The target is 2-oxo-4-hydroxy-4-carboxy-5-ureidoimidazoline decarboxylase from Pseudomonadota.

Target sequence: MSVVEALNGLPREAFVARLAAIYEHSPWVAERSFEARPFASLEALHAAMQGSMLAATADEQMALIRAHPELAGRLAAAQLTEHSRAEQAGSGLDRVSAEERARMQALNDRYREKFGFPFIVAVKGLGWSGIIERMEARLPNTREAEVATALEQIGRIARFRLEALAS

Starting minibinder sequence: QSSFMNQAQKEEFYEEFRELLRNYKESGEDEEEFRREFRRLLEEKGILQHFSEESFEQLFNLALLMVGNERALEEFRRELLQ

Backbone model:
């Protein structure tokens, strides 16, 4: 039985609990997607959840954006609990200079100060330099553009999380 | 998640880690002193053996990115204790 087939058969509470981690601290995304069952595929499930997220109010979307944890804290905790994941997530981190670390910290602070929410990027497949490059490229954007980009990145993160759930 | 530490050990680690970051910030931000202190903390908690030189350097750099950031520290604590 596939994960999608199992989800189609779950009662509402179990369905929401099973998908609670897909959108950070936002179980309402799964809750509002329940009525779109049955899902024909993992892609259909993702599309339904993304649709629920995009149909939400601006305040709900901002709460979702602000619920995302600081990248450094999340990655550090993962390294202290499952070292194999930390090795993949930290590609290139061992070679970052003190100057590059200071630059990333400054960019992160400037981003938060300018926009009022955290910098969100799907980090799968990115090294440290790729994260810095994206921070630099996005810092000059308008707030409206960055809200849209944050929601897009959250959707990509959700897709990776759904794929991990199914594997 | 499985981890190298039980819940009590994680809480103790967090409190000592937070103290190390505070001392680093207050003592002039000597990165090599912090590196020695952080390595000692991992050793004292019996978890240093789980890290290669590469993975230790990764964790060290992540730790320094949390200096002076109470939100990042609280989020780290929350993620660690899950």
């Amino acid at each position: 039985m596939s994960v999608v087939e199992a989800l189609n058969g779950l009662p509402r509470e179990a369905f929401v609990a099973r998908l609670a981690a897909i959108y950070e601290h936002s179980p309402w995304v799964a809750e509002r997607s329940f009525e779109a069952r049955p899902f024909a595929s993992l892609e259909a499930l993702h599309a339904a959840m993304q649709g629920s997220m995009l149909a939400a109010t601006a305040d709900e979307q901002m709460a979702l954006i602000r619920a995302h944890p600081e990248l450094a804290g999340r990655l550090a905790a993962a390294q202290l609990t499952e070292h194999s994941r930390a090795e993949q997530a930290g590609s290139g981190l061992d070679r970052v200079s003190a100057e590059e670390r200071a630059r990333m910290q400054a960019l992160n602070d400037r981003y938060r100060e300018k926009f009022g929410f955290p910098f969100i990027v799907a980090v799968k497949g990115l090294g440290w330099s790729g994260i810095i490059e994206r921070m630099e490229a996005r810092l000059p954007n308008t707030r409206e553009a960055e809200v849209a980009t944050a929601l897009e990145q959250i959707g990509r993160i959700a897709r990776f999380r759904l794929e991990a759930l199914a594997s | 998640q499985s981890s190298f530490m039980n819940q009590a050990q994680k809480e103790e680690f967090y409190e000592e880690f937070r103290e190390l970051l505070r001392n680093y910030k207050e003592s002039g931000e000597d990165e090599e002193e912090f590196r020695r202190e952080f390595r000692r903390l991992l050793e004292e908690k019996g978890i240093l053996q789980h890290f290669s030189e590469e993975s230790f350097e990764q964790l060290f750099n992540l730790a320094l990115l949390m200096v002076g950031n109470e939100r990042a520290l609280e989020e780290f604590r929350r993620e660690l204790l899950q």

All structures here are computed rather than measured, so every effect on binding is a prediction.

When S55A is introduced, the predicted complex is about as tight as before. Binder Ser55, on helix 3, only grazes target Gln79, and alanine makes no lasting contact. The hydroxyl appears to contribute little, and the starting design remains the running best.

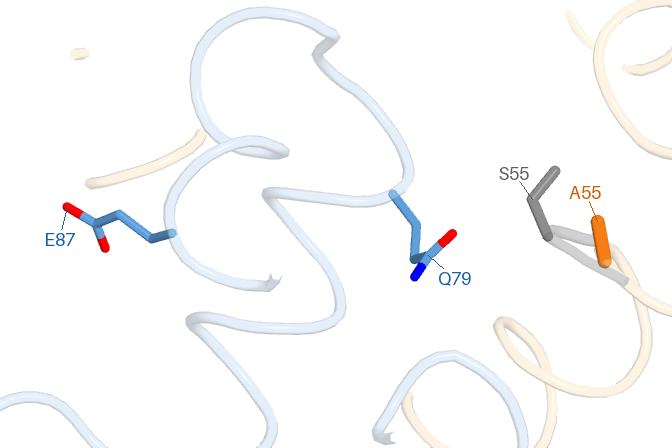
S55A beside target Gln79 and Glu87, with the old side chain gray, the new one orange and target residues blue. These views use one predicted model apiece and draw its polar contacts as dashes; the discussion ignores those that don't recur across predictions.

The F60D/N61W variant is predicted to be far less able to bind. Binder Asn61 hydrogen-bonds to the target's Arg101 and Leu93 backbone and rests against its Val96, while binder Phe60 has no stable partner on the target. The variant cannot be placed reliably. Tryptophan may disrupt those hydrogen bonds, or aspartate may unsettle helix 3, but the effects cannot be separated. Both swaps are dropped.

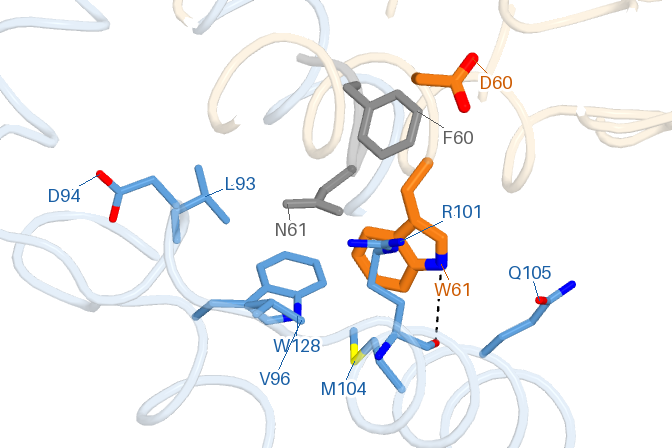
F60D/N61W with target Leu93, Val96, Arg101 and Trp128.

It seems from the model that the N69I variant binds far less strongly than the running best. Binder Asn69 lies in a loop, just brushing target Glu70, and the variant finds no dependable binding position. So faint a contact does not explain the loss, although asparagine can adopt loop conformations that isoleucine resists. Asparagine stays.

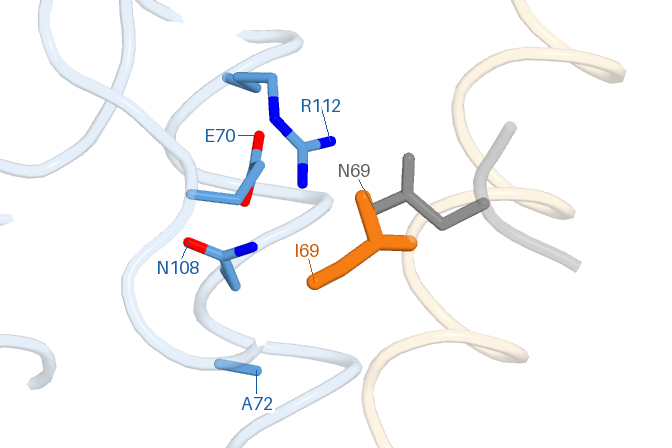
N69I, overlaid on the earlier design's pose, near target Glu70, Asn108 and Arg112.

If L62R is introduced, the predicted verdict for binding is impairment. Binder Leu62, on helix 3, nestles among target Ala72, Leu75, Ala76 and Leu93. Arginine still touches the target's Leu75 and Ala76 and hydrogen-bonds to its Gln79 and Leu75 backbone. Those bonds probably cannot repay the cost of bringing a charge into a nonpolar patch, and leucine is kept.

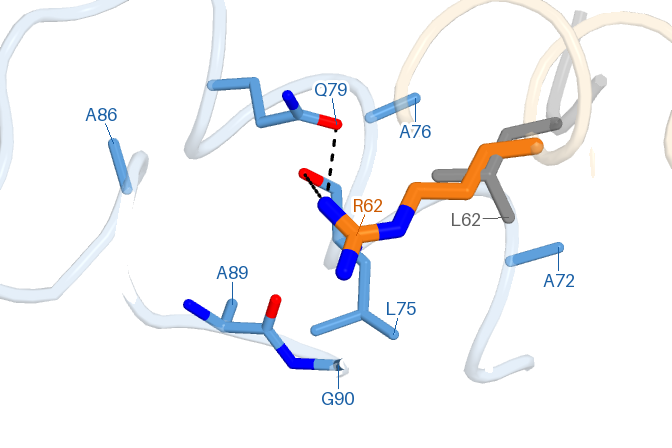
L62R among target Ala72, Leu75, Ala76 and Gln79.

When S55T/L62N is modeled, the complex is greatly destabilized. No reliable arrangement emerges, so the new contacts are unknown. Polar asparagine plausibly suits the hydrophobic surroundings of binder Leu62 poorly, but threonine, a weak helix former, may also do harm at position 55. Neither swap is retained.

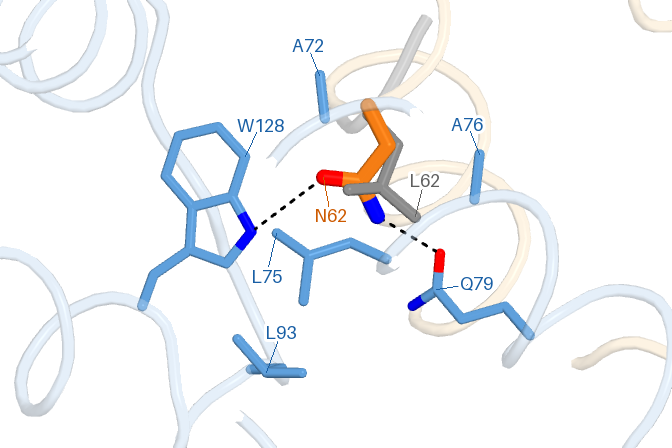
L62N with target Ala72, Leu75, Ala76, Leu93 and Trp128.

With E54G, predicted affinity improves over the running best. Binder Glu54, on helix 3, presses against target Asp94, putting negative charges side by side. Glycine makes no persistent contact, so relief of repulsion is a likely cause. Elsewhere, binder Arg78 gains hydrogen bonds to the target's His25 and Ala67 backbone, which may also help. E54G is carried forward.

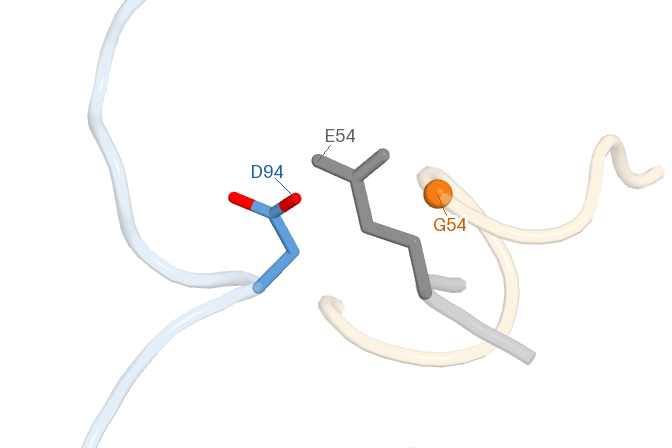
E54G beside target Asp94.

When A72K is introduced, the modeled complex is tighter. Binder Ala72, on helix 4, scarcely reaches target Glu70 and Gly73. Lysine lies against target Glu70 and forms salt bridges with it and with target Asp109. A long, positive side chain appears to suit this acidic area, and A72K joins the running best.

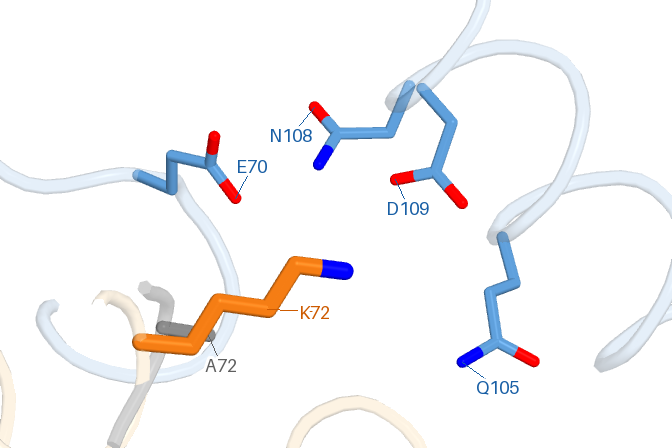
A72K with target Glu70, Gln105, Asn108 and Asp109.

The L62V variant is expected to leave the binder far less able to bind. Valine touches the same target residues as leucine now does, Ala72, Leu75, Ala76 and Trp128, although binder Lys72 loses its salt bridge to target Asp109. Shorter and branched near the backbone, valine may fill the patch less snugly and support the helix less well. Hydrophobicity alone seems insufficient, and leucine stays.

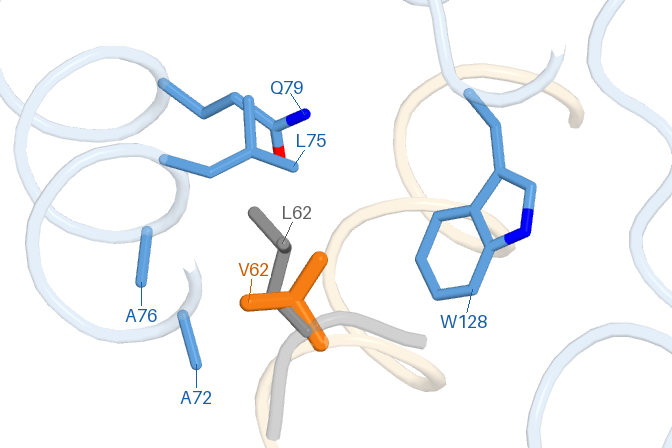
L62V among target Ala72, Leu75, Ala76 and Trp128.

The H50Y variant seems, by prediction, to bind less strongly than the running best. Binder His50 leans on target His83 from a loop, whereas tyrosine finds no regular partner. Losing that contact may account for the decline, and the swap is set aside.

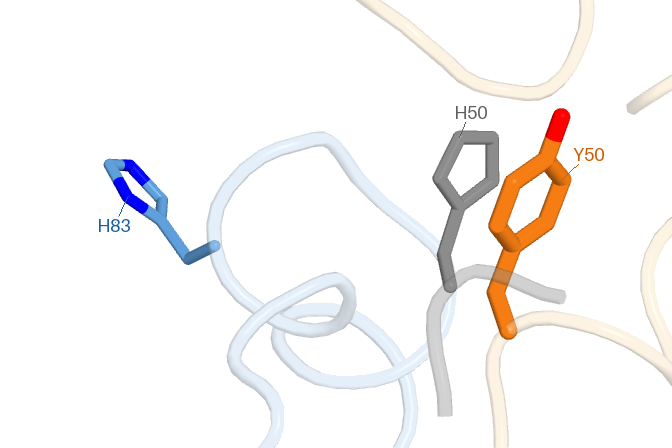
H50Y beside target His83.

If R71Y is introduced, binding is predicted to be impaired. Binder Arg71, on helix 4, sits against target Arg112 despite their like charges. Tyrosine keeps the contact, removes the repulsion and adds a hydrogen bond, so the contacts do not explain the result. Removing a like-charge pair is no guarantee of a gain, and arginine remains.

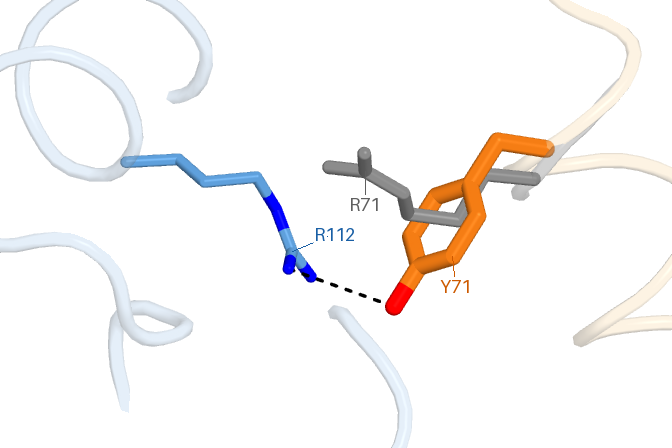
R71Y beside target Arg112.

When Q58F/E79A is modeled, the complex is stabilized. Binder Gln58, on helix 3, touches target Gln79 and Leu93, while phenylalanine spreads across target Leu75, Gln79, Ala89, Trp128 and Ile131, a largely hydrophobic pocket. On helix 4, replacing binder Glu79 with alanine preserves contact with target Pro69 and removes a negative charge near target Glu24. Better burial and reduced repulsion could each contribute, and both swaps are carried forward.

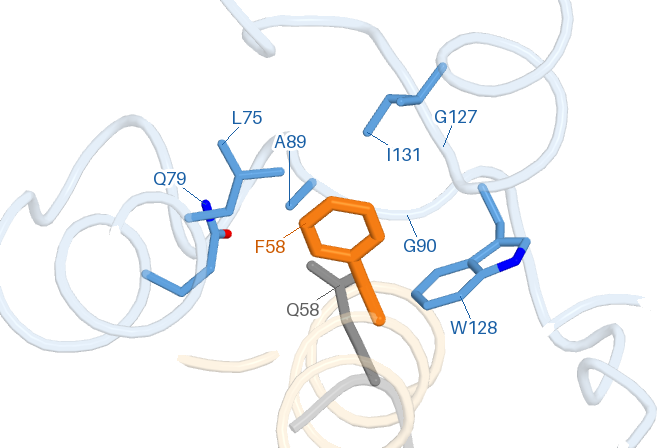
Q58F among target Leu75, Gln79, Ala89, Trp128 and Ile131.

With F58L, computed affinity diminishes versus the running best. Leucine reaches only target Gln79 and Leu93, as glutamine did, giving up target Leu75, Ala89, Trp128 and Ile131. Because binder Ala79 is unchanged, this trial suggests that the large ring matters in its own right, though it leaves the value of E79A open. Phenylalanine is kept.

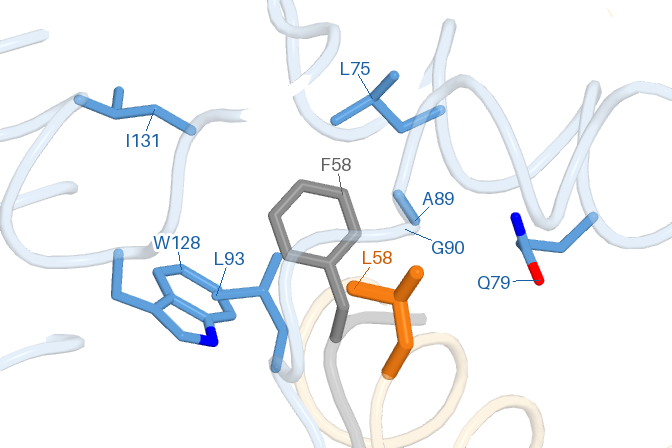
F58L with target Leu75, Gln79, Leu93, Trp128 and Ile131.

When F38L is introduced, the predicted complex is essentially no different in strength. Neither binder Phe38, on helix 2, nor its replacement holds any contact with the target. The binder apparently tolerates a smaller hydrophobic residue here, and the running best is unchanged.

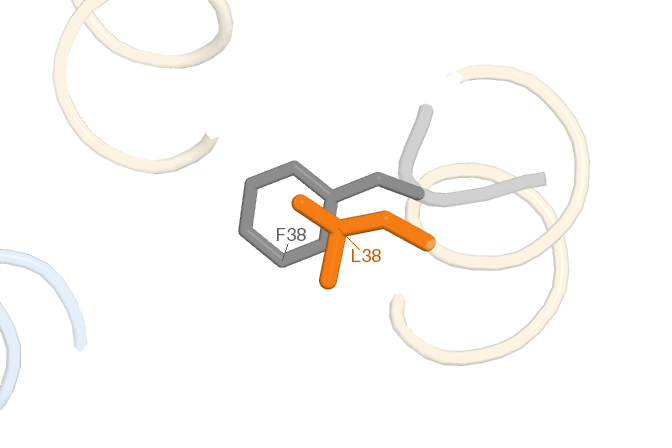
F38L, with no target residue close enough to draw.

The H50W variant is predicted to be about as able to bind as the running best. Binder His50 by now only skims target His83. Tryptophan instead rests on target Arg85, and the backbone of binder Ser55 gains a hydrogen bond to target Gln79. These additions bring no clear benefit, so histidine stays.

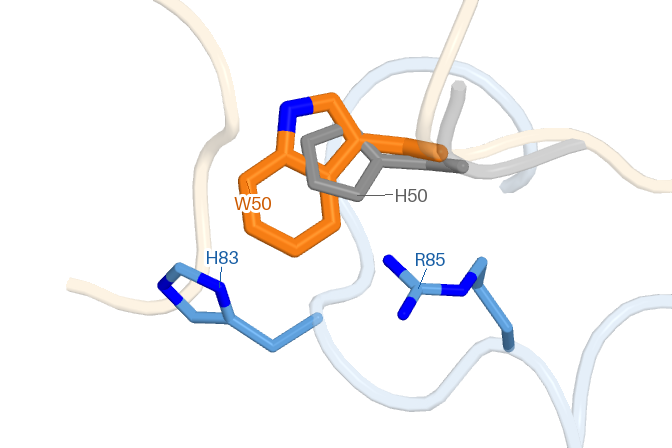
H50W with target His83 and Arg85.

In the model, the K72I variant appears to bind far less strongly than the running best. Binder Lys72 at this stage touches target Glu70 without its earlier salt bridges, and isoleucine touches both Glu70 and Ala72 of the target. The contacts alone do not explain so large a drop, but losing a positive charge beside an acidic surface may. Lysine is retained.

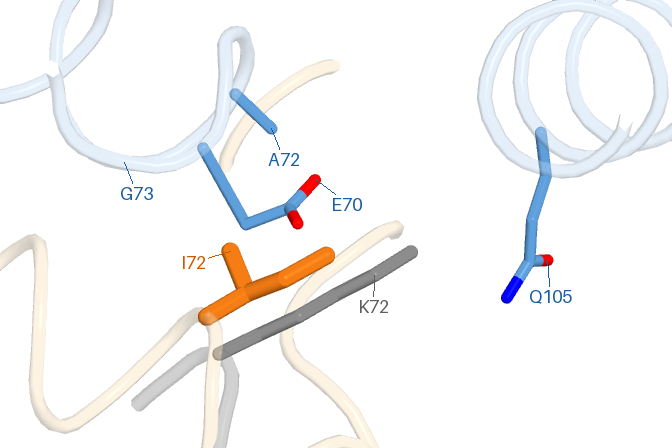
K72I with target Glu70, Ala72, Gly73 and Gln105.

If S55Y is introduced, the computed verdict for binding is severe impairment. Binder Ser55 has no settled target contact, whereas tyrosine hydrogen-bonds to target Glu87 and lies against it and the neighboring Gln88 and Ser91. Meanwhile, binder Phe51 loses target Gln79, and binder Phe58 loses target Ala89. Since alanine is tolerated here, the added bulk probably disturbs more valuable packing nearby. The swap is discarded.

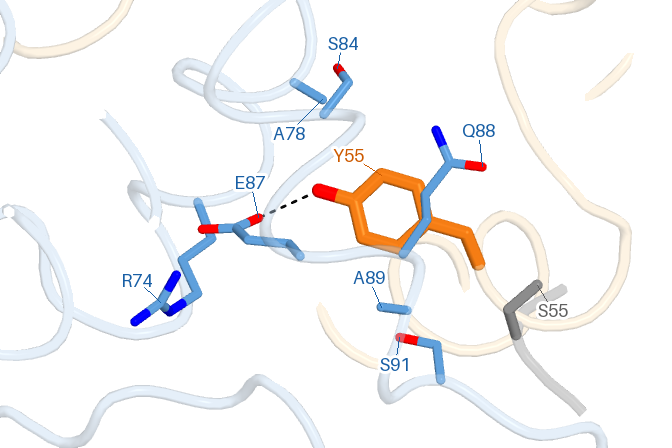
S55Y with target Glu87, Gln88, Ala89 and Ser91.

The overall best design carries E54G/Q58F/A72K/E79A. It is predicted to bind far better than the starting design, with a confidently modeled interface.

Final sequence: QSSFMNQAQKEEFYEEFRELLRNYKESGEDEEEFRREFRRLLEEKGILQHFSEGSFEFLFNLALLMVGNERKLEEFRRALLQ

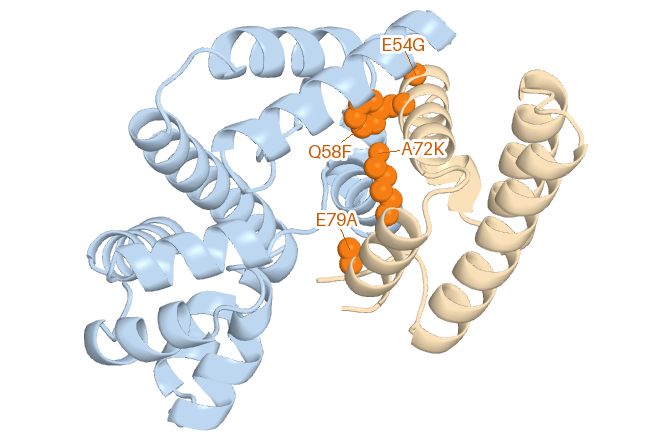
The whole final complex, with the target pale blue, the binder pale orange and side chains that differ from the start as orange spheres.

For this target, the predictions favor a hydrophobic face on binder helix 3, with phenylalanine at position 58 reaching target Leu75, Trp128 and Ile131, and leucine at 62 covering target Ala72, Leu75, Ala76 and Trp128. Binder Leu59, Leu65 and Phe76 extend this packing, though no trial tests them. Around it, the models favor complementary polar chemistry: lysine at binder position 72 beside target Glu70, and no negative charge at 54 near target Asp94. Binder Asn61, hydrogen-bonded to target Arg101, and the uncharged binder Ala79 fit this picture, but their evidence comes only from paired swaps.

The predictions also favor keeping binder position 55 small and retaining binder Asn69 and Arg71. They disfavor arginine or valine at 62, leucine at 58, isoleucine at 69 or 72, and tyrosine at 50, 55 or 71. An added hydrogen bond seems a poor trade whenever it disturbs the central hydrophobic packing.